# Side-chain swaps in a nanobody against RuvC

The nanobody covered a patch of helices, strands and loops on the crossover junction endodeoxyribonuclease RuvC from the Patescibacteria group. The helices offered alanine, leucine and isoleucine side chains, while one loop carried a tyrosine and an arginine and another was rich in lysine.

Target sequence, possibly a single domain of the protein: MKMISIDPGYERLGLAVISKDKGKKEELVFSECFKTSAKLPHNERLTLIGDRIKEVIKKYKPELLATEKLFFSGNQKTAMLVAEARGVILYAGSSSGLPIFEYTPNEVKIAITGYGRSEKRQMIDMVKKLIVVDCKKSSDDEFDAIAIGLTHFAIQR

Starting nanobody: EVQLLESGGGEVQPGGSLRLSCAASGFTVSDYNMSWYRQAPGKQREWVSVIQDSGDTDYAESVKGRFTISRDNAKNTLYLQMSSLRAEDTAVYYCARFNIYGPGGLSFSWGQGTLVTVKP

Structure prediction before any mutation:
Amino acid sequence: MKMISIDPGYERLGLAVISKDKGKKEELVFSECFKTSAKLPHNERLTLIGDRIKEVIKKYKPELLATEKLFFSGNQKTAMLVAEARGVILYAGSSSGLPIFEYTPNEVKIAITGYGRSEKRQMIDMVKKLIVVDCKKSSDDEFDAIAIGLTHFAIQR
Amino acid sequence: EVQLLESGGGEVQPGGSLRLSCAASGFTVSDYNMSWYRQAPGKQREWVSVIQDSGDTDYAESVKGRFTISRDNAKNTLYLQMSSLRAEDTAVYYCARFNIYGPGGLSFSWGQGTLVTVKP
């Protein structure tokens, strides 16, 4: 079974495609930190995000999409941009016929580390132990996307 | 041989209370991070609460202040005290043990679940 997992973001968006066969460990098929040019109009950046997601769905044919729920902290322009990007993520997955699964940051941390208040580094360290990453990436967004996918396979049956 | 057996589900009026139990065998409850999850019809399974081996607890925002997770180490049993129940709390509730990594990757051991129905 293959799935696509997405860490919502506007400047940077984490994507992963993960497969899991019964009785075997999760296998990373694809991961990427997708970025768009800050010189582009807002609507064109959102279009590129949506197009990239549909492109990855077409290429890898995942059976579902998992992403992170946003928890609004009452913060600023950046939070709104991420929320709009998340709307595009949901549209791209749903319009491609994929069932959508959503997880809070705490759900992801609990599933990966067993502790809801774990630090980001602890979660990344645990992801590295759980799944082979082909090369060292500098992007936390890719690890966040991978963590969402691992959480999905651990929780959903 | 790890087994988790939930009980205590049932029908309750809005505003009512229930206590769920999860009898554990094949391991010691206090050695693991233990969680409650729930799944309403047509929805994904979602996290409710955790109690860590240290005794530290945490809750989903939707249940914070209404639910209390606890354990009785002498009985090797996990509990979820639910109060101020609402229609949206209607679900099958699952007890879960966080497993340390094995050949199958990241996993939980799950009970079979107990149904909680909050009548309108």

Every structure and binding outcome here was computed, and none was measured. Numbering runs sequentially along each chain and follows no antibody scheme.

In the starting model, the nanobody's framework supplied much of the interface, meeting target F101, E102, E107, I110 and I155 to R157. CDR1 and CDR2 faced the target loop from G114 to R117, and CDR3 spread over the helices and reached target K20. Each variant was made from the best design so far, and all swaps were in the nanobody.

## D58Q and G104E

Together, D58Q in CDR2 and G104E in CDR3 were predicted to boost binding. D58 had formed a salt bridge with target R117, whereas the neutral Q58 rested against G116 and R117. E104 kept the backbone hydrogen bond to target K20 and added a contact with G23, while nanobody L106 lost touch with target L150.

A glutamate plausibly suited this lysine-rich loop, although no salt bridge appeared and neither swap was tested alone. Both were carried forward.

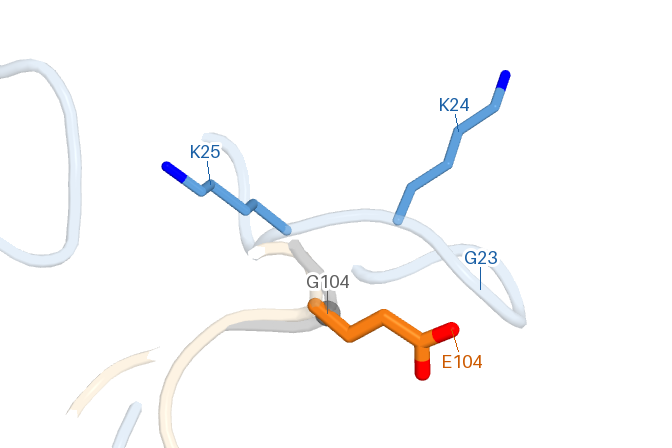
G104E beside target G23, K24 and K25, with the old side chain gray, the new one orange and target residues blue. The close-ups each come from a single predicted structure, whose polar contacts are dashed; the text counts only contacts that most of the models share.

## N33Y and N99S

The variant with N33Y in CDR1 and N99S in CDR3 was predicted to diminish binding sharply. N33 had hydrogen-bonded to the backbone of target G114, and the tyrosine merely lay against that residue. Position 99 made no lasting target contact in either form. Trading a small polar group for a bulky ring so close to the target backbone may have been costly, though N99S could also have altered the shape of CDR3. The pair was dropped.

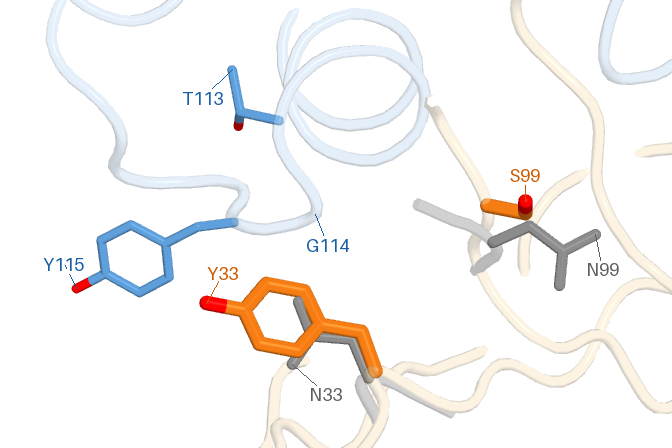
N33Y and N99S, shown with target T113, G114 and Y115.

## F98V and L106Q

Two CDR3 swaps, F98V and L106Q, left predicted binding about the same. F98 had covered target I112, T113 and G114, but the smaller valine only grazed G114. L106 had touched target A111, I112, L130 and A154, while glutamine kept L130 and hydrogen-bonded to the A111 backbone.

Elsewhere, nanobody V50 gained contact with target I110, and nanobody D53 formed a hydrogen bond to target Y115. The new interactions may have offset the lost packing. Neither swap was kept.

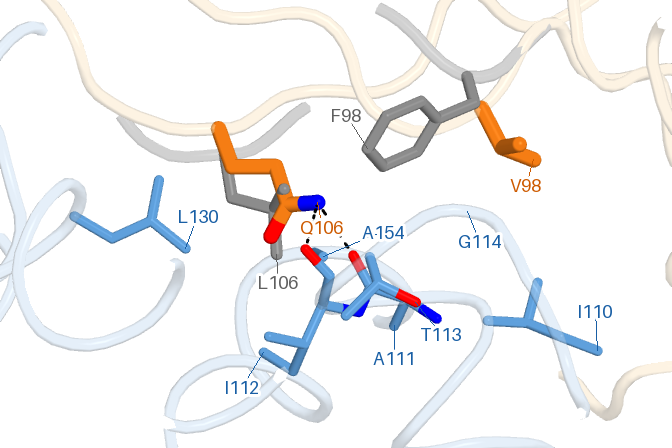
L106Q and F98V with target I110 to G114, L130 and A154.

## D56N and E104S

Combining D56N in CDR2 with E104S in CDR3 was predicted to be harmful. D56 had brushed target R117, and the asparagine had no stable partner. S104 preserved the backbone hydrogen bond to target K20 but no longer reached G23. Each swap removed a negative charge near basic target residues, so weaker electrostatic attraction could have added to the lost contact. The best design so far retained D56 and E104.

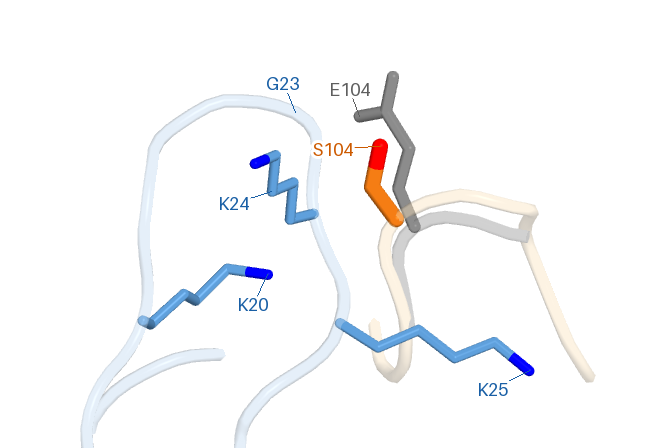
E104S with target K20, G23, K24 and K25.

## Q52L and Q58F

Predicted binding diminished with Q52L and Q58F, both in CDR2. Leucine lay against target Y115 just as Q52 had. F58 touched target Y115 and R117 in place of G116 and R117, and nanobody F98 slipped away from target I112. Hydrophobic side chains may have been a poor match for a loop presenting backbone polar groups and an arginine, but the contacts gave no clear cause. The variant was set aside.

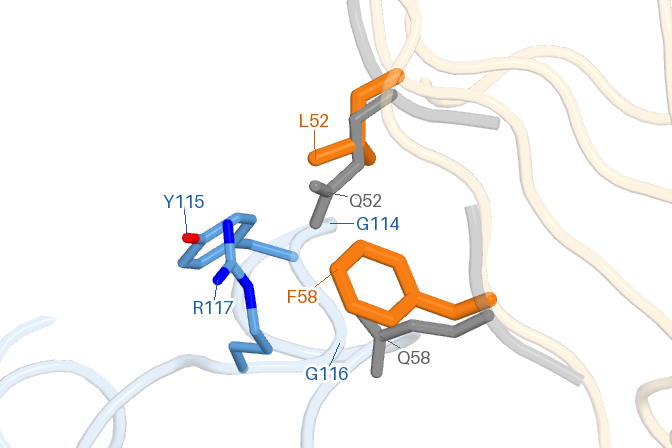
Q58F and Q52L with target G114, Y115, G116 and R117.

## G102E and S107Y

The CDR3 pair G102E and S107Y was predicted to be harmless, without offering a gain. G102 had skimmed target K25, and the glutamate found no lasting contact. S107 had no steady partner, whereas Y107 hydrogen-bonded to target E26 and settled against L130, L150 and A154. Nanobody E104 meanwhile lost target G23. The tyrosine's added contacts did not translate into a better prediction for the pair, which was not adopted.

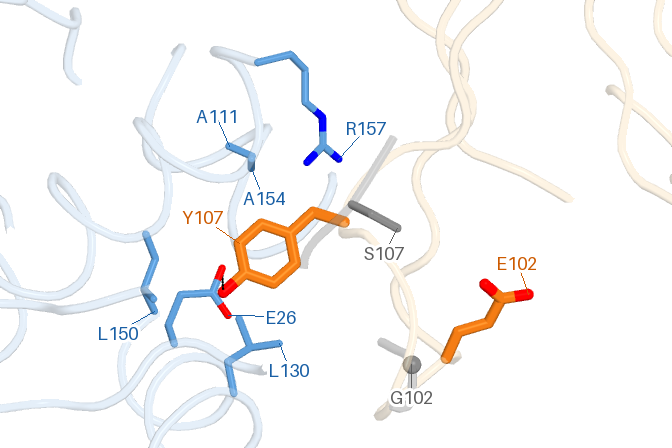
S107Y and G102E with target E26, A111, L130, L150, A154 and R157.

## S107G and F108Y

With S107G and F108Y in CDR3, binding was predicted to hold steady. Position 107 stayed free of stable target contacts. Y108 preserved the phenylalanine's packing against target A111 and A154 and added a hydrogen bond to the I110 backbone. Nanobody N33 also picked up packing with target G114, as did L106 with target L150.

The site appeared to accept either ring, perhaps because the new hydrogen bond only repaid the cost of taking a hydroxyl out of water. The best design so far was unchanged.

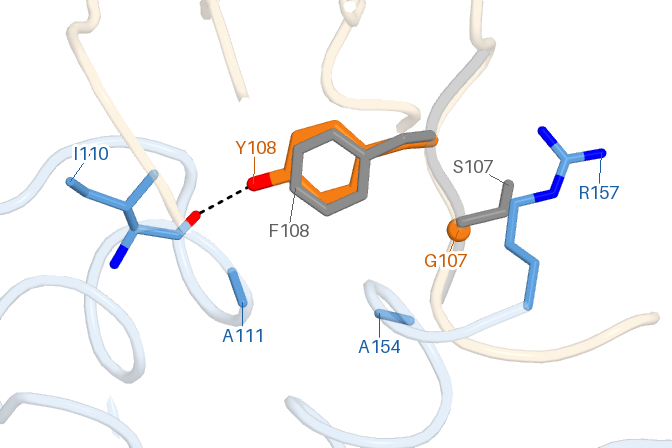
F108Y and S107G with target I110, A111, A154 and R157.

## Q52N and I100F

Q52N in CDR2, paired with I100F in CDR3, was predicted to be helpful. The shorter amide at 52 still leaned on target Y115, and neither side chain at 100 held a target contact. The gains appeared elsewhere, with nanobody N33 packing against target G114 and nanobody L106 against target L150. The loops may have seated better, but contacts at the swapped positions did not explain the result. Both swaps were carried forward.

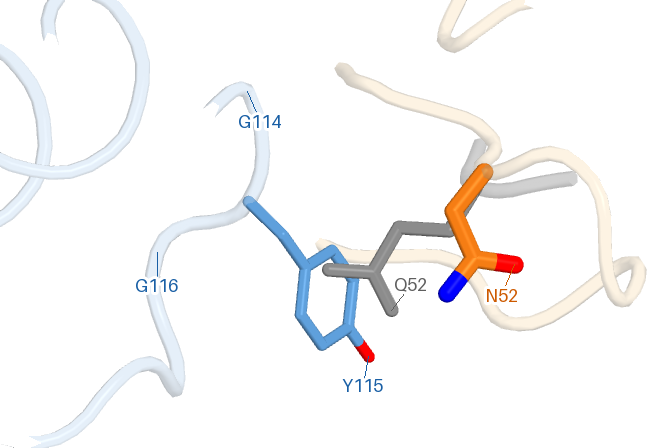
Q52N with target G114, Y115 and G116.

## Q58D and F98R

Restoring the CDR2 aspartate with Q58D while making F98R in CDR3 was predicted to boost binding. D58 exchanged the glutamine's packing along target Y115 to R117 for the original salt bridge with R117. Where F98 had lain across target I112, T113 and G114, arginine kept T113 and hydrogen-bonded to the backbones of A111 and I112. Carbonyls near the end of a helix often lack partners, which could suit arginine's donor groups.

Nanobody N33 lost its hydrogen bond and packing with target G114, and L106 lost target I112. The new polar interactions presumably outweighed those losses, though the share of each swap was unknown. This variant became the best design so far.

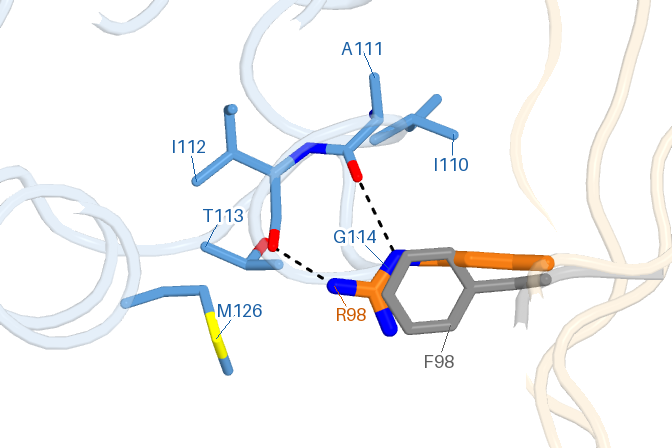
F98R with target I110 to G114 and M126.

## N33M and F108A

N33M in CDR1 and F108A in CDR3 were together predicted to be very harmful. N33 had been only in glancing contact with target T113 and G114, and methionine rested on G114. Alanine at 108 gave up the ring's contacts with target A111 and A154. Nanobody L106 also lost its backbone hydrogen bond to target E26 and its contact with L150. Removing the ring probably left a gap and loosened CDR3, although the larger residue at 33 may have contributed. Both swaps were discarded.

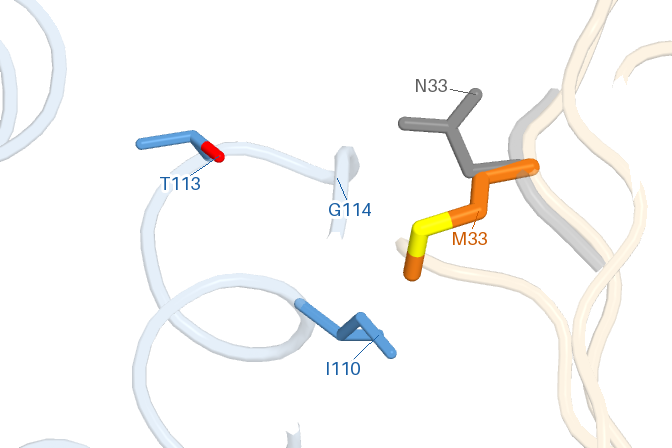
N33M with target I110, T113 and G114.

## R98N and Y101D

Making R98N and Y101D in CDR3 had a neutral predicted effect. N98 kept the hydrogen bond to the backbone of target A111 but lost I112 and T113. Y101 had lain against target K129 and L130, while aspartate kept L130 and formed a salt bridge with K25. Nanobody N33 regained contact with target G114. The new charge pair may have compensated for the shorter reach at 98. R98 and Y101 stayed in the design.

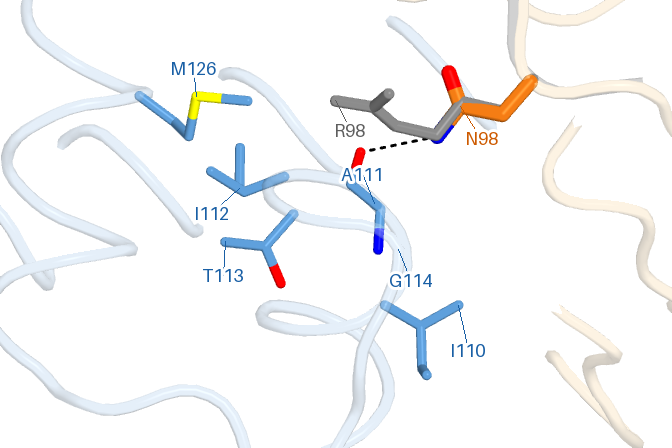
R98N with target I110 to G114 and M126.

## S54Y and E104T

S54Y in CDR2 and E104T in CDR3 were predicted to make little difference. Position 54 had no stable target contact before or after. Threonine retained both the backbone hydrogen bond to target K20 and the contact with G23. Target G114 gained a backbone hydrogen bond with nanobody N33 and packing from both N33 and R98.

This suggested that a negative charge at 104 was not essential, and that reaching target G23, as serine had not, might matter. The swaps were not taken forward.

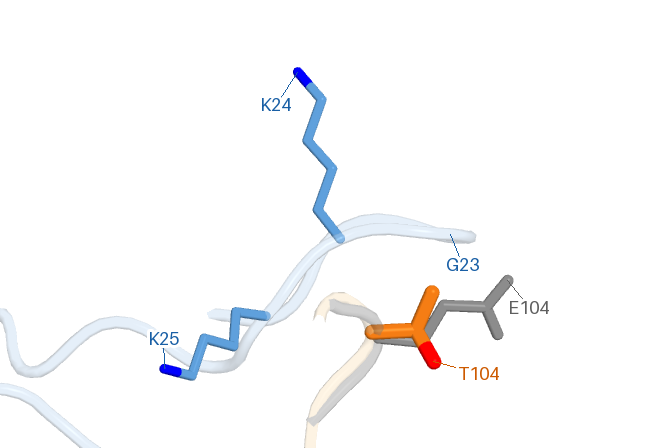
E104T with target G23, K24 and K25.

## G105L and L106H

The adjacent CDR3 swaps G105L and L106H were predicted to diminish binding greatly. G105 had lightly touched target K25 and E26, and leucine there met L130 instead. L106 had made a backbone hydrogen bond to target E26 and nestled against L130, L150 and A154. Histidine still engaged E26 and L130 but left the other two.

Nanobody F100 gained target T113, but Y101 lost target K129 and L130, and E104 lost its bond to target K20. Such widespread changes suggested a rearranged loop, whether from losing a flexible glycine or from putting a polar ring at a hydrophobic patch. The variant was rejected.

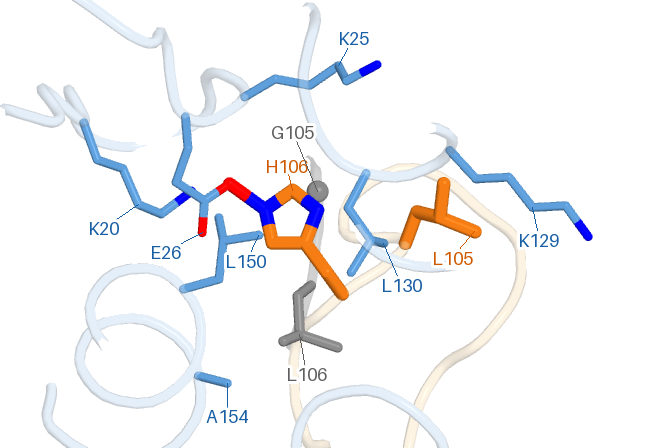
L106H and G105L with target K20, K25, E26, K129, L130, L150 and A154.

## D58K and F108N

For D58K in CDR2 with F108N in CDR3, the predicted harm was severe. The nanobody could not be placed reliably on the target, so no new contacts could be read. By inference from the old ones, lysine put a positive charge where D58 had paired with target R117, and asparagine removed the ring that had covered target A111 and A154. Neither swap was retained.

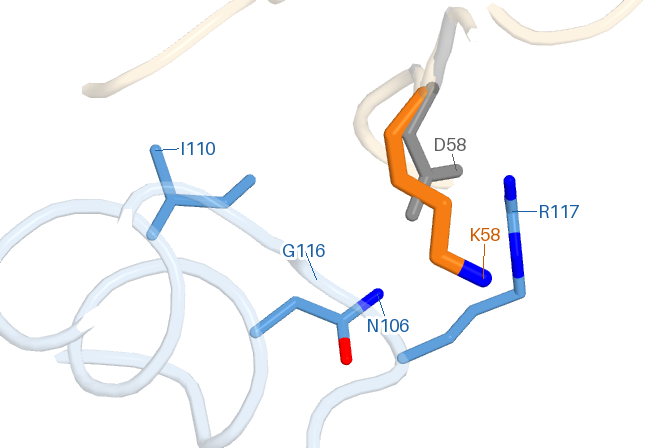
D58K with target N106, I110, G116 and R117, with the variant laid onto the earlier design's pose.

## V50G and D53R

V50G and D53R, both in CDR2, were predicted to be harmless but no help. Glycine gave up the valine's contact with target I110, and arginine lost the faint contact D53 had made with target Y115. Both contacts seemed dispensable, possibly because nanobody W47 also covered I110 and N52 covered Y115. The best design so far stood.

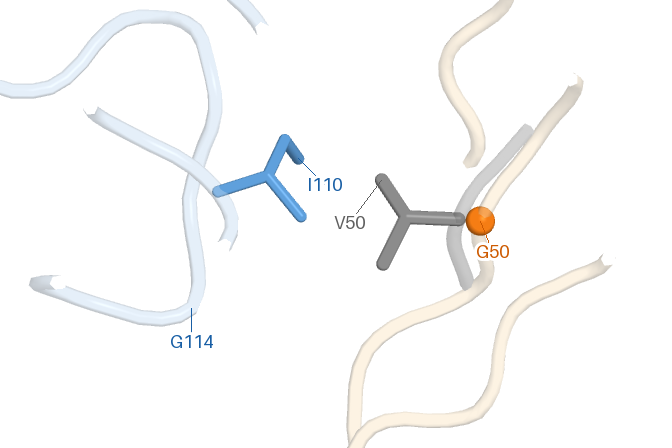
V50G with target I110 and G114.

## The final design

The best design overall was the one reached with Q58D and F98R. It differed from the start by Q52N, F98R, I100F and G104E, and it was predicted to bind far better, with a confidently modelled interface.

Final nanobody: EVQLLESGGGEVQPGGSLRLSCAASGFTVSDYNMSWYRQAPGKQREWVSVINDSGDTDYAESVKGRFTISRDNAKNTLYLQMSSLRAEDTAVYYCARRNFYGPEGLSFSWGQGTLVTVKP

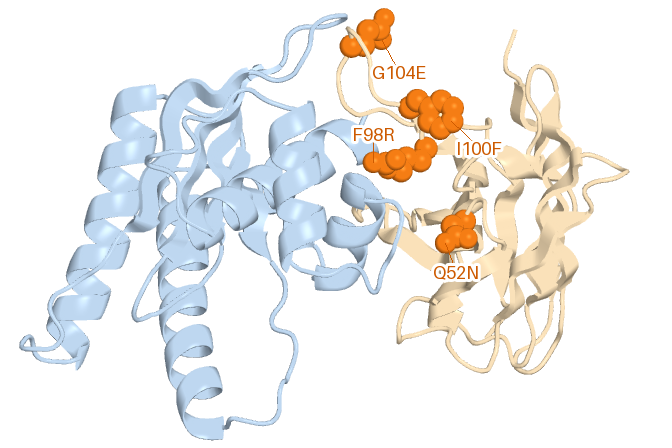
The whole final complex, with the target pale blue, the nanobody pale orange and side chains that differ from the start as orange spheres.

## What the predictions favored

The favored interface rested on framework residues that were never varied. Nanobody Y37, R45 and W110 surrounded target I155, W47 met target E107 and I110, and Q44 met target F101 and E102.

Over the helices, the predictions favored an aromatic ring, phenylalanine or tyrosine, at nanobody position 108 against target A111 and A154. Leucine at 106 covered target L130, L150 and A154, although a hydrogen-bonding glutamine was tolerated in one pair. At 98, the best design used arginine to bond with the backbone of target A111 and I112. Asparagine served about as well when accompanied by aspartate in place of nanobody Y101.

At the target loops, the predictions leaned toward polar nanobody side chains: asparagine at 33 near target G114, asparagine at 52 against Y115, aspartate at 58 opposite R117, and glutamate or threonine at 104 beside G23.

They disfavored variants that removed the ring at 108, enlarged residue 33, made both 52 and 58 hydrophobic, put lysine at 58, combined D56N with E104S, or combined G105L with L106H. Because every variant carried two swaps, each preference at a single position remains an inference.